# Mutating an antibody against POP5

The target is ribonuclease P/MRP protein subunit POP5, from Oomycota.

Target sequence: MVRLKTRYLVVEATGSRKLAVKKEDILALIRESITKSYGDFGSGLSQYAFQVLYYNMKTRLAVIRCAREMCKMVETSLVFVTYVHNQDVSLRVARVCGKSSSVAYTQALL

Starting antibody Fv, numbered sequentially along each chain: VH: EVQLQESGPGLAKPSQTLSLTCSVTGSSVTSDNWNWIRKFPGNKLEYMGYINSSGNTFYNPSLKSQISITRDTSKNHYYLQLNSVTTEDTATYYCARVRKDGYLLDVWGTGTTVTVSS VL: DIVLTQSPASLPVSLGQRATISCRASKSLYLLSINDLHWYQQKPGQPPKPLIYLASKLASGVPARFSGSGSGTDFTLNIHPVEEEDAATYYCQHNLRPPYTFGGGTKLEIK

The predicted pose of the binder on its target:
Amino acid sequence: MVRLKTRYLVVEATGSRKLAVKKEDILALIRESITKSYGDFGSGLSQYAFQVLYYNMKTRLAVIRCAREMCKMVETSLVFVTYVHNQDVSLRVARVCGKSSSVAYTQALL
Amino acid sequence: EVQLQESGPGLAKPSQTLSLTCSVTGSSVTSDNWNWIRKFPGNKLEYMGYINSSGNTFYNPSLKSQISITRDTSKNHYYLQLNSVTTEDTATYYCARVRKDGYLLDVWGTGTTVTVSS
Amino acid sequence: DIVLTQSPASLPVSLGQRATISCRASKSLYLLSINDLHWYQQKPGQPPKPLIYLASKLASGVPARFSGSGSGTDFTLNIHPVEEEDAATYYCQHNLRPPYTFGGGTKLEIK
């Protein structure tokens, strides 16, 4: 039985504050980037690849949970988010955590 | 009030480099996204490319090997350069602005017509 | 590239009637709760002017007889009642992601 390991990505959203307002926006941006980069295959995987747990609009920090084997695809897709609706939107990994630690989660909430 | 005015040669020969200038008044070329659009004789519009407020450029893939968009912040101008033109590049060329946080080409120049013929 | 297909290419209309212009996108223009479809009017000898942005919002100074609707891939510009000064070519356009593209245009003619 293979035990799946998870990783937690703390991600900073920069650029337009009108486009990345809620965690569903972060999810949509990542899924669109995966679909653009990987086509129909990536679109199917994007539904299972990760989960956006939290997004704080004031700090612009999100917490994303992903399976270890999907983490590189998710990290890569974040780099390719650049322009949407003729506005700058950028997502950058600030930290990678192996556990849902209270420190990483608390920092995202701050 | 923001105003844009194109200037250029009017006539070019095939294989030459076409150079156009957009003079911007009432705003800085570093404040918004600055675009080039052309209209062909058949009334089709083509979005050629733009330079954004950060100085990054984006080009139509069909033009990528020919096009360059630059700006001069001291003169408050931005430029279009189109290499190796052909008669298919005969068009009216417009400069236009999209506000940094906006969605519209809200200010346009009057247009300059360039004819490419031998 | 996202292709925008307008119909009809030419639209003759009598004064006071309704003009309806369609724009269809090859990919959904709906992302982040925004429909990224915009309409421009161009009269002979003039640059294009903005009419409608985000599918349905009137640009500054545009009369209320212009309206836009639609979502995703199918969009409509309506003009009612049509007035003499509305004779022009109308273009849809998107900024979802580069490269930005225009529709092929619809020429509105007053009978």

All structures and binding effects here are computed predictions, not laboratory measurements.

## Design 1: light 36

With lysine in place of light Asp36, computed binding drops sharply. The aspartate rests against target His85 and hydrogen-bonds to it, while the mutant has no reliably predicted pose. A long, positive side chain probably cannot stand in for a short hydrogen-bond acceptor here. The starting antibody remains the baseline.

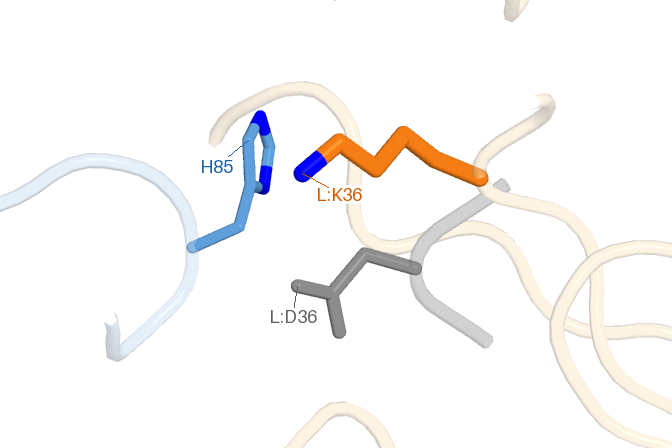
Lysine in place of light Asp36 near target His85, with the old side chain in gray, the new one in orange and target residues in blue. Throughout, dashed lines are the polar contacts of just the one model drawn; a bond that most other predictions lack is treated as absent in the text.

## Design 2: heavy 105 and light 97

Phenylalanine in place of both heavy Leu105 and light Arg97 is predicted to strengthen binding. Arg97 forms a salt bridge with target Glu32, whereas the new ring lies against target Leu29, Glu32 and Val84. Covering this partly hydrophobic patch may be worth more than pairing charges.

Heavy 105 has no consistent target contact before or after, but hydrogen bonds from the heavy chain to target Tyr83 and Gln87 rearrange, so an indirect contribution is possible. Both mutations enter the baseline.

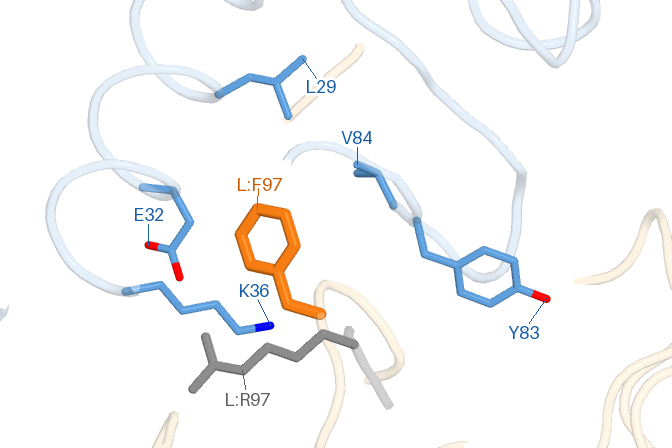
Phenylalanine in place of light Arg97, with target Leu29, Glu32, Lys36, Tyr83 and Val84.

## Design 3: heavy 50 and 102, light 31

This design puts phenylalanine in place of heavy Tyr50, proline in place of heavy Gly102 and aspartate in place of light Leu31. The modelled interaction gets much weaker.

In the baseline, Tyr50 leans on target Tyr83, Gly102 grazes the target's loops, and Leu31 touches target Asp25 and Leu29. The mutant cannot be placed with confidence. Repulsion from target Asp25 or a proline-distorted loop could be responsible, but the mutations are not separated.

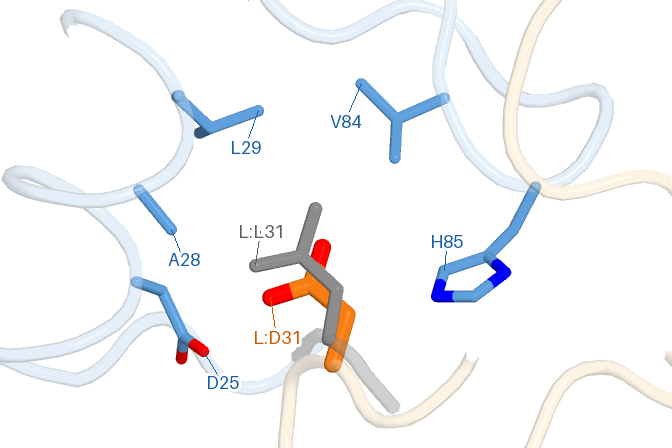
Aspartate in place of light Leu31, laid onto the baseline pose beside target Asp25, Ala28, Leu29, Val84 and His85.

## Design 4: light 31

Valine in place of light Leu31 is expected to hurt. The backbone hydrogen bond to target His85 survives, but the contacts with target Asp25 and Leu29 disappear. Valine is hydrophobic too, yet it seems too short to reach the helix carrying those residues.

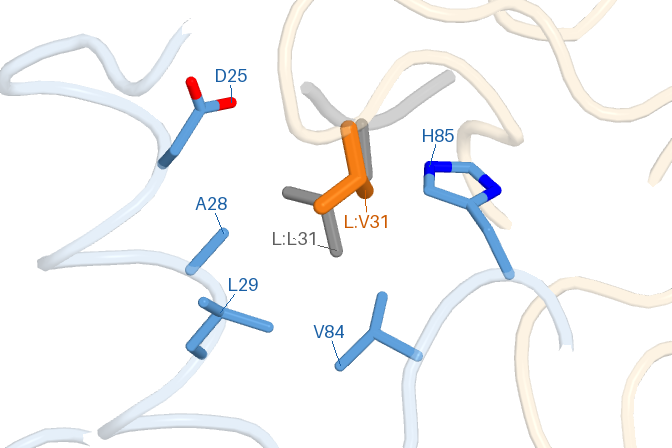
Valine in place of light Leu31, with target Asp25, Ala28, Leu29, Val84 and His85.

## Design 5: light 31

Computed binding falls steeply with glycine in place of light Leu31, and no dependable pose emerges. Glycine removes the side chain that meets target Asp25 and Leu29. Its flexibility may also loosen the backbone that hydrogen-bonds to target His85.

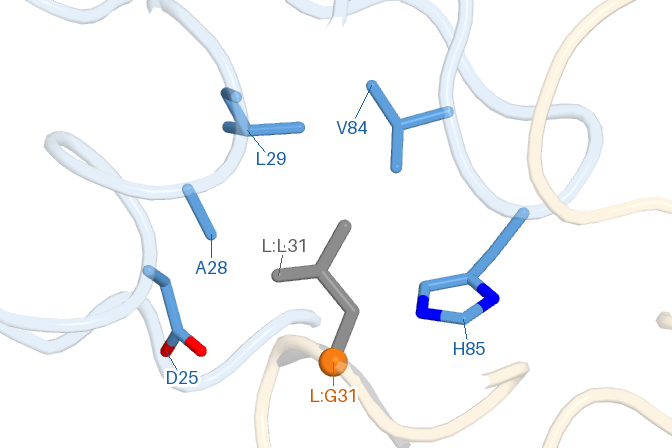
Glycine in place of light Leu31, with target Asp25, Ala28, Leu29, Val84 and His85.

## Design 6: heavy 98 and light 32

Leucine in place of heavy Val98, together with arginine in place of light Leu32, is predicted to weaken binding greatly. Heavy 98 touches target Asn86 either way. The arginine keeps most of Leu32's contacts, loses target Val21 and adds hydrogen bonds to the backbone of target Ser16, Leu19 and Ala20.

Those bonds may not repay the cost of putting a charge in a partly hydrophobic site. Heavy Tyr50 also loses contact with target Tyr83, and neither mutation can be blamed alone.

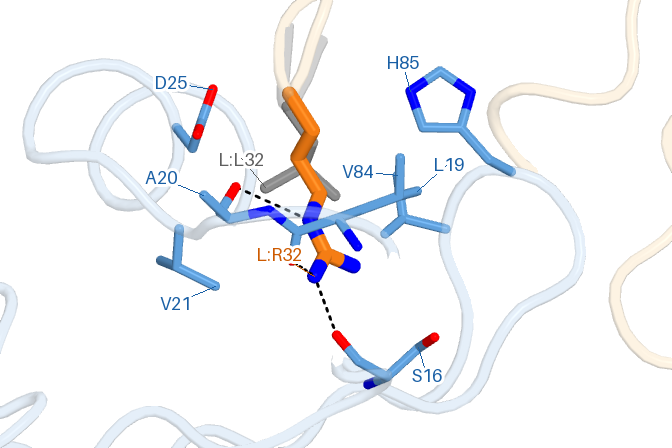
Arginine in place of light Leu32, with target Ser16, Leu19, Ala20, Val21, Asp25, Val84 and His85.

## Design 7: light 31

The modelled interaction gets weaker with histidine in place of light Leu31. Like valine, histidine keeps the backbone bond to target His85 but gives up target Asp25 and Leu29. Since it is fairly large but polar, the position appears to need hydrophobic character as well as reach.

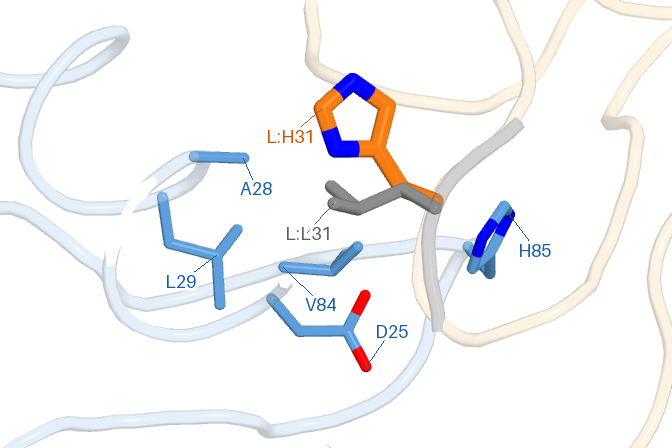
Histidine in place of light Leu31, with target Asp25, Ala28, Leu29, Val84 and His85.

## Design 8: heavy 100, light 32 and 97

Here histidine goes in place of heavy Lys100, lysine in place of light Leu32 and asparagine in place of light Phe97. The combination is expected to hurt badly, and its pose is uncertain.

In the baseline, the Lys100 backbone bonds to target Gln87, while Leu32 and Phe97 together cover target Leu19, Val21, Leu29 and Val84. Charged or polar replacements plausibly suit that greasy surface poorly, though each mutation's share is unknown.

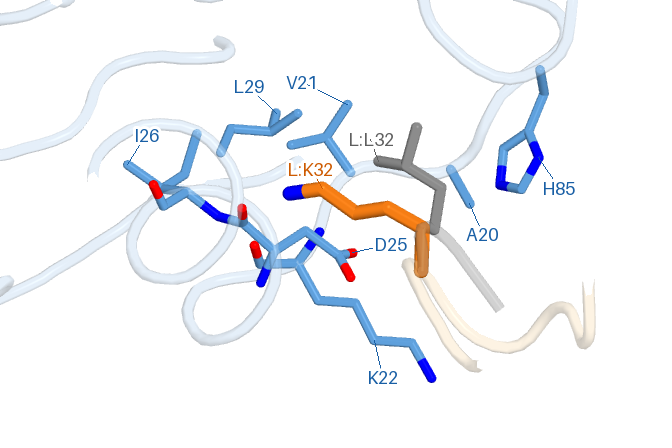
Lysine in place of light Leu32, laid onto the baseline pose near target Val21, Lys22, Asp25, Leu29 and His85.

## Design 9: light 31, 36 and 96

With alanine in place of light Leu31, serine in place of light Asp36 and phenylalanine in place of light Leu96, computed binding goes far down. Serine preserves the aspartate's contacts with target His85. Phenylalanine keeps the backbone bond to that histidine and adds packing against it and target Val84.

Alanine, however, no longer reaches target Asp25 and Leu29. That loss fits the earlier results at light 31, although the other mutations may contribute.

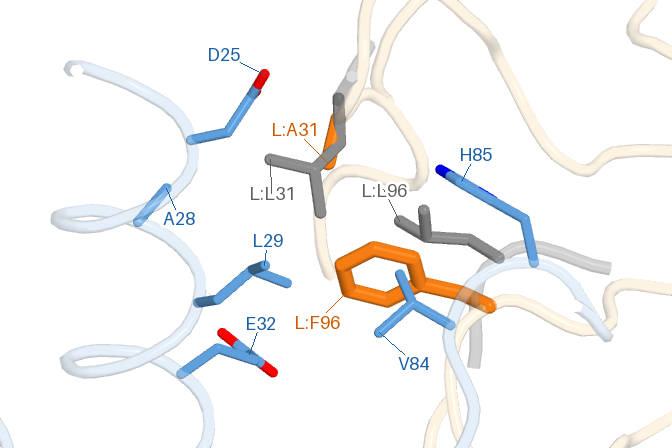
Phenylalanine in place of light Leu96 and alanine in place of light Leu31, with target Asp25, Ala28, Leu29, Glu32, Val84 and His85.

## Design 10: light 97

Methionine in place of light Phe97 is expected to help. It retains target Glu32 and Val84, lets go of target Leu29, and reaches target Lys36 and Val81. Meanwhile, light Leu32 picks up target Leu29. A flexible hydrophobic chain may follow this surface more closely than a rigid ring does. Met97 joins the baseline.

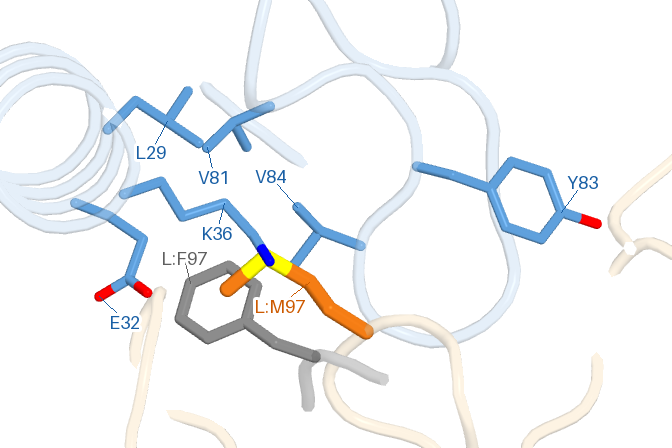
Methionine in place of light Phe97, with target Leu29, Glu32, Lys36, Val81, Tyr83 and Val84.

## Design 11: heavy 104, light 31 and 97

This design puts histidine in place of heavy Leu104 and phenylalanine in place of both light Leu31 and light Met97. The modelled interaction gets stronger.

Where Leu31 rests on target Ala28, Phe31 spans target Ala28, Leu29, Glu32 and Val84, keeping the backbone bond to target His85. Phe97 holds the methionine's contacts except target Val81. Heavy 104 makes no lasting target contact in either form, though the backbones of heavy Arg99 and Gly102 gain hydrogen bonds to target Asn86 as light Tyr100 loses its own.

The broader coverage at light 31 is the likeliest explanation, but it is not isolated. All three mutations pass into the baseline.

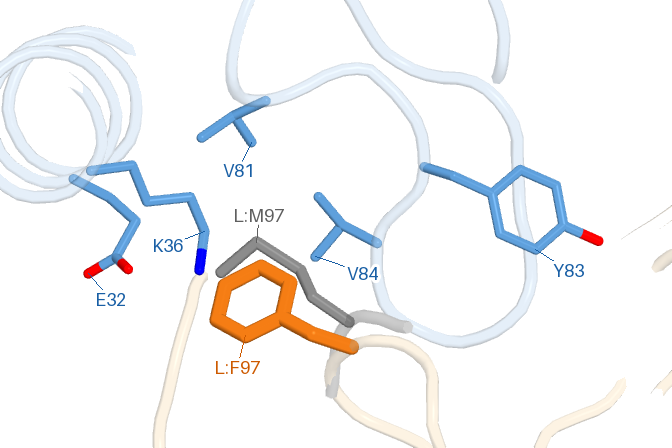
Phenylalanine in place of light Met97, with target Glu32, Lys36, Val81, Tyr83 and Val84.

## Design 12: light 27 and 96

Arginine in place of light Lys27 and histidine in place of light Leu96 are predicted to weaken binding severely. Lys27 forms a salt bridge with target Glu32, and Leu96 meets target His85 through both packing and a backbone bond. The mutant has no trustworthy pose to compare. Arginine keeps the charge, so its different shape or the polar ring at light 96 may be the difficulty.

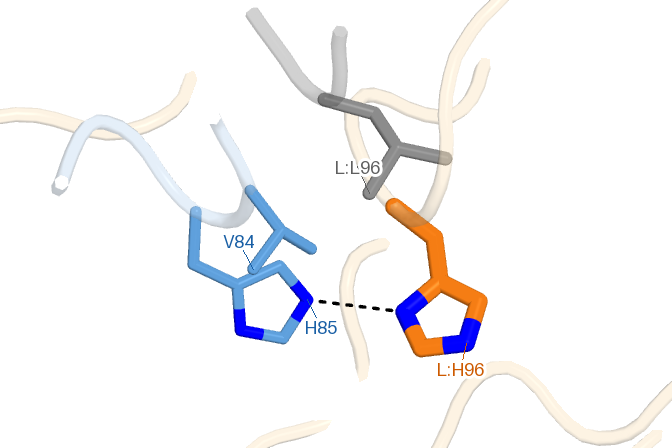
Histidine in place of light Leu96, with target Val84 and His85.

## Design 13: light 34

Computed binding goes down with glutamine in place of light Ile34. Nonpolar contact with target His85 gives way to a hydrogen bond, and light Phe31 shifts its contacts. An amide must shed water to bond at an interface, so the exchange may return less than the isoleucine's packing provides.

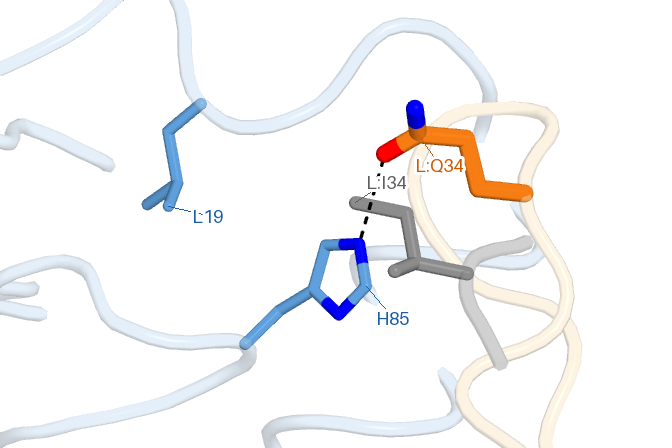
Glutamine in place of light Ile34, with target Leu19 and His85.

## Design 14: light 32

Phenylalanine in place of light Leu32 is expected to hurt a great deal. The ring keeps the leucine's contacts with target Leu19, Asp25 and Leu29, and adds target Val21, Val84, His85 and Val89. Elsewhere, light Phe97 loses target Lys36. The contacts do not explain so large a decline, though the ring may crowd a site that fits leucine.

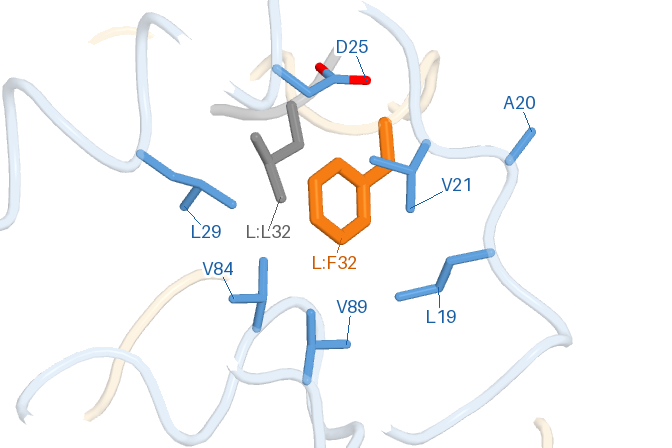
Phenylalanine in place of light Leu32, with target Leu19, Ala20, Val21, Asp25, Leu29, Val84 and Val89.

## Design 15: light 27, 29 and 32

With leucine in place of light Lys27, serine in place of light Leu29 and phenylalanine in place of light Leu32, the modelled interaction gets far weaker. Leu27 touches target Glu32 but cannot form the salt bridge, and light 29 only brushes target His85 either way.

Phe32 again widens its contacts, while light Phe31 loses target Glu32 and Val84. Since Phe32 is costly by itself, the price of the missing salt bridge remains unclear.

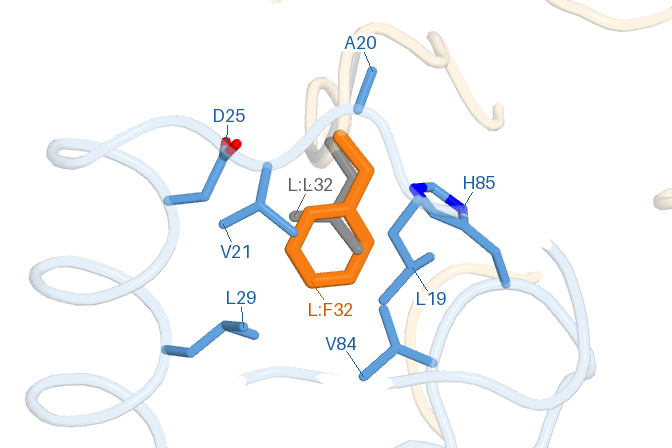
Phenylalanine in place of light Leu32, with the baseline antibody laid onto the new pose near target Leu19, Val21, Asp25, Leu29 and Val84.

## Design 16: light 32, 95 and 96

Phenylalanine goes in place of both light Leu32 and light Asn95, with aspartate in place of light Leu96. Computed binding plunges, and the antibody's placement is unresolved.

In the baseline, Leu32 sits against target Leu19, Asp25 and Leu29, Asn95 skims target His85 and Asn86, and Leu96 holds target His85. Extra bulk and charge beside that loop may add to the penalty already seen for Phe32.

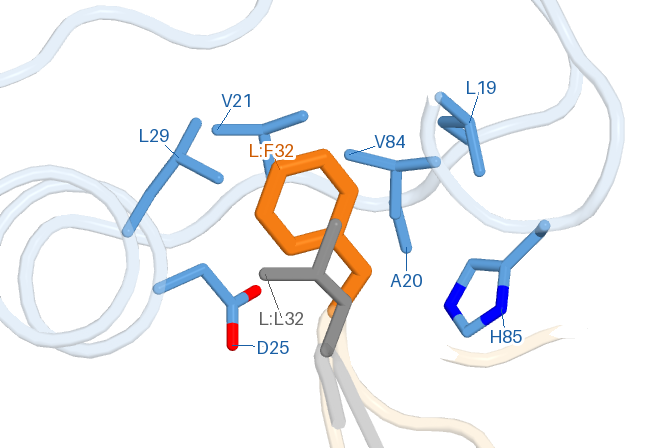
Phenylalanine in place of light Leu32, with target Leu19, Val21, Asp25, Leu29, Val84 and His85.

## Design 17: heavy 29 and light 31

Isoleucine in place of heavy Val29, with leucine in place of light Phe31, is predicted to weaken binding. Neither residue at heavy 29 has a steady hold on the target. Leu31 keeps the backbone bond to target His85 but trades target Ala28, Leu29, Glu32 and Val84 for target Asp25. This supports the case for phenylalanine at light 31, although an indirect effect from heavy 29 cannot be excluded.

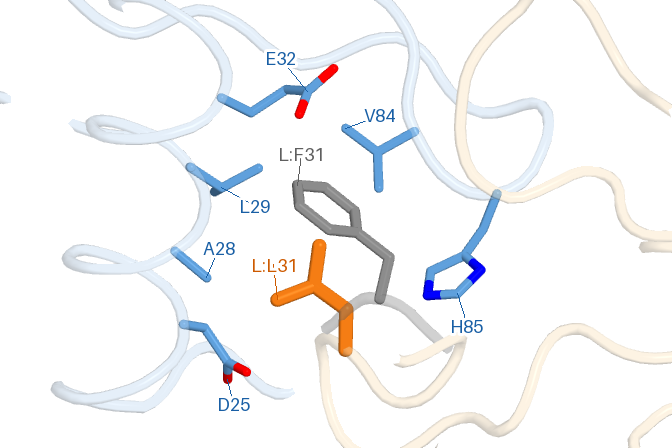
Leucine in place of light Phe31, with target Asp25, Ala28, Leu29, Glu32, Val84 and His85.

## What POP5 wants from a binder

Design 11 is the best overall, with predicted binding far stronger than at the start. It carries histidine in place of heavy Leu104 and phenylalanine in place of heavy Leu105, light Leu31 and light Arg97.

Final sequence: VH: EVQLQESGPGLAKPSQTLSLTCSVTGSSVTSDNWNWIRKFPGNKLEYMGYINSSGNTFYNPSLKSQISITRDTSKNHYYLQLNSVTTEDTATYYCARVRKDGYHFDVWGTGTTVTVSS VL: DIVLTQSPASLPVSLGQRATISCRASKSLYFLSINDLHWYQQKPGQPPKPLIYLASKLASGVPARFSGSGSGTDFTLNIHPVEEEDAATYYCQHNLFPPYTFGGGTKLEIK

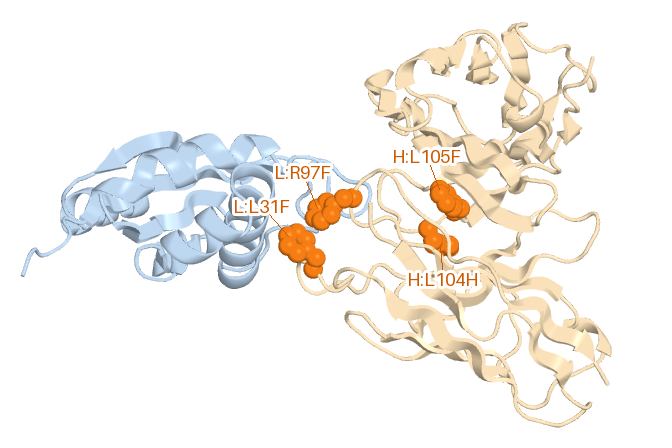
The final complex, with the target in pale blue, the antibody in pale orange and side chains that differ from the start as orange spheres.

The predictions favor hydrophobic light-chain residues covering the target helix from Asp25 to Lys36 and nearby target Val84. Light 31 does best with a large nonpolar side chain such as phenylalanine, while light 32 prefers leucine. Light 97 suits methionine or phenylalanine. Methionine wins their direct comparison but is untested alongside light Phe31.

Around target His85, the predictions favor keeping nonpolar light Ile34 and short, acidic light Asp36. Light Leu96, and light Lys27 with its salt bridge to target Glu32, also look worth keeping, though they change only in combinations. On the heavy chain, Asn33, Tyr50 and the loop from Val98 to Tyr103 engage target Tyr83, His85 and Asn86. The separate value of the mutations at heavy 104 and 105 is unknown.

The predictions argue against small or polar residues at light 31, phenylalanine and probably positive charge at light 32, glutamine at light 34 and lysine at light 36. They favor matching each side chain's size and polarity to its site over simply adding contacts.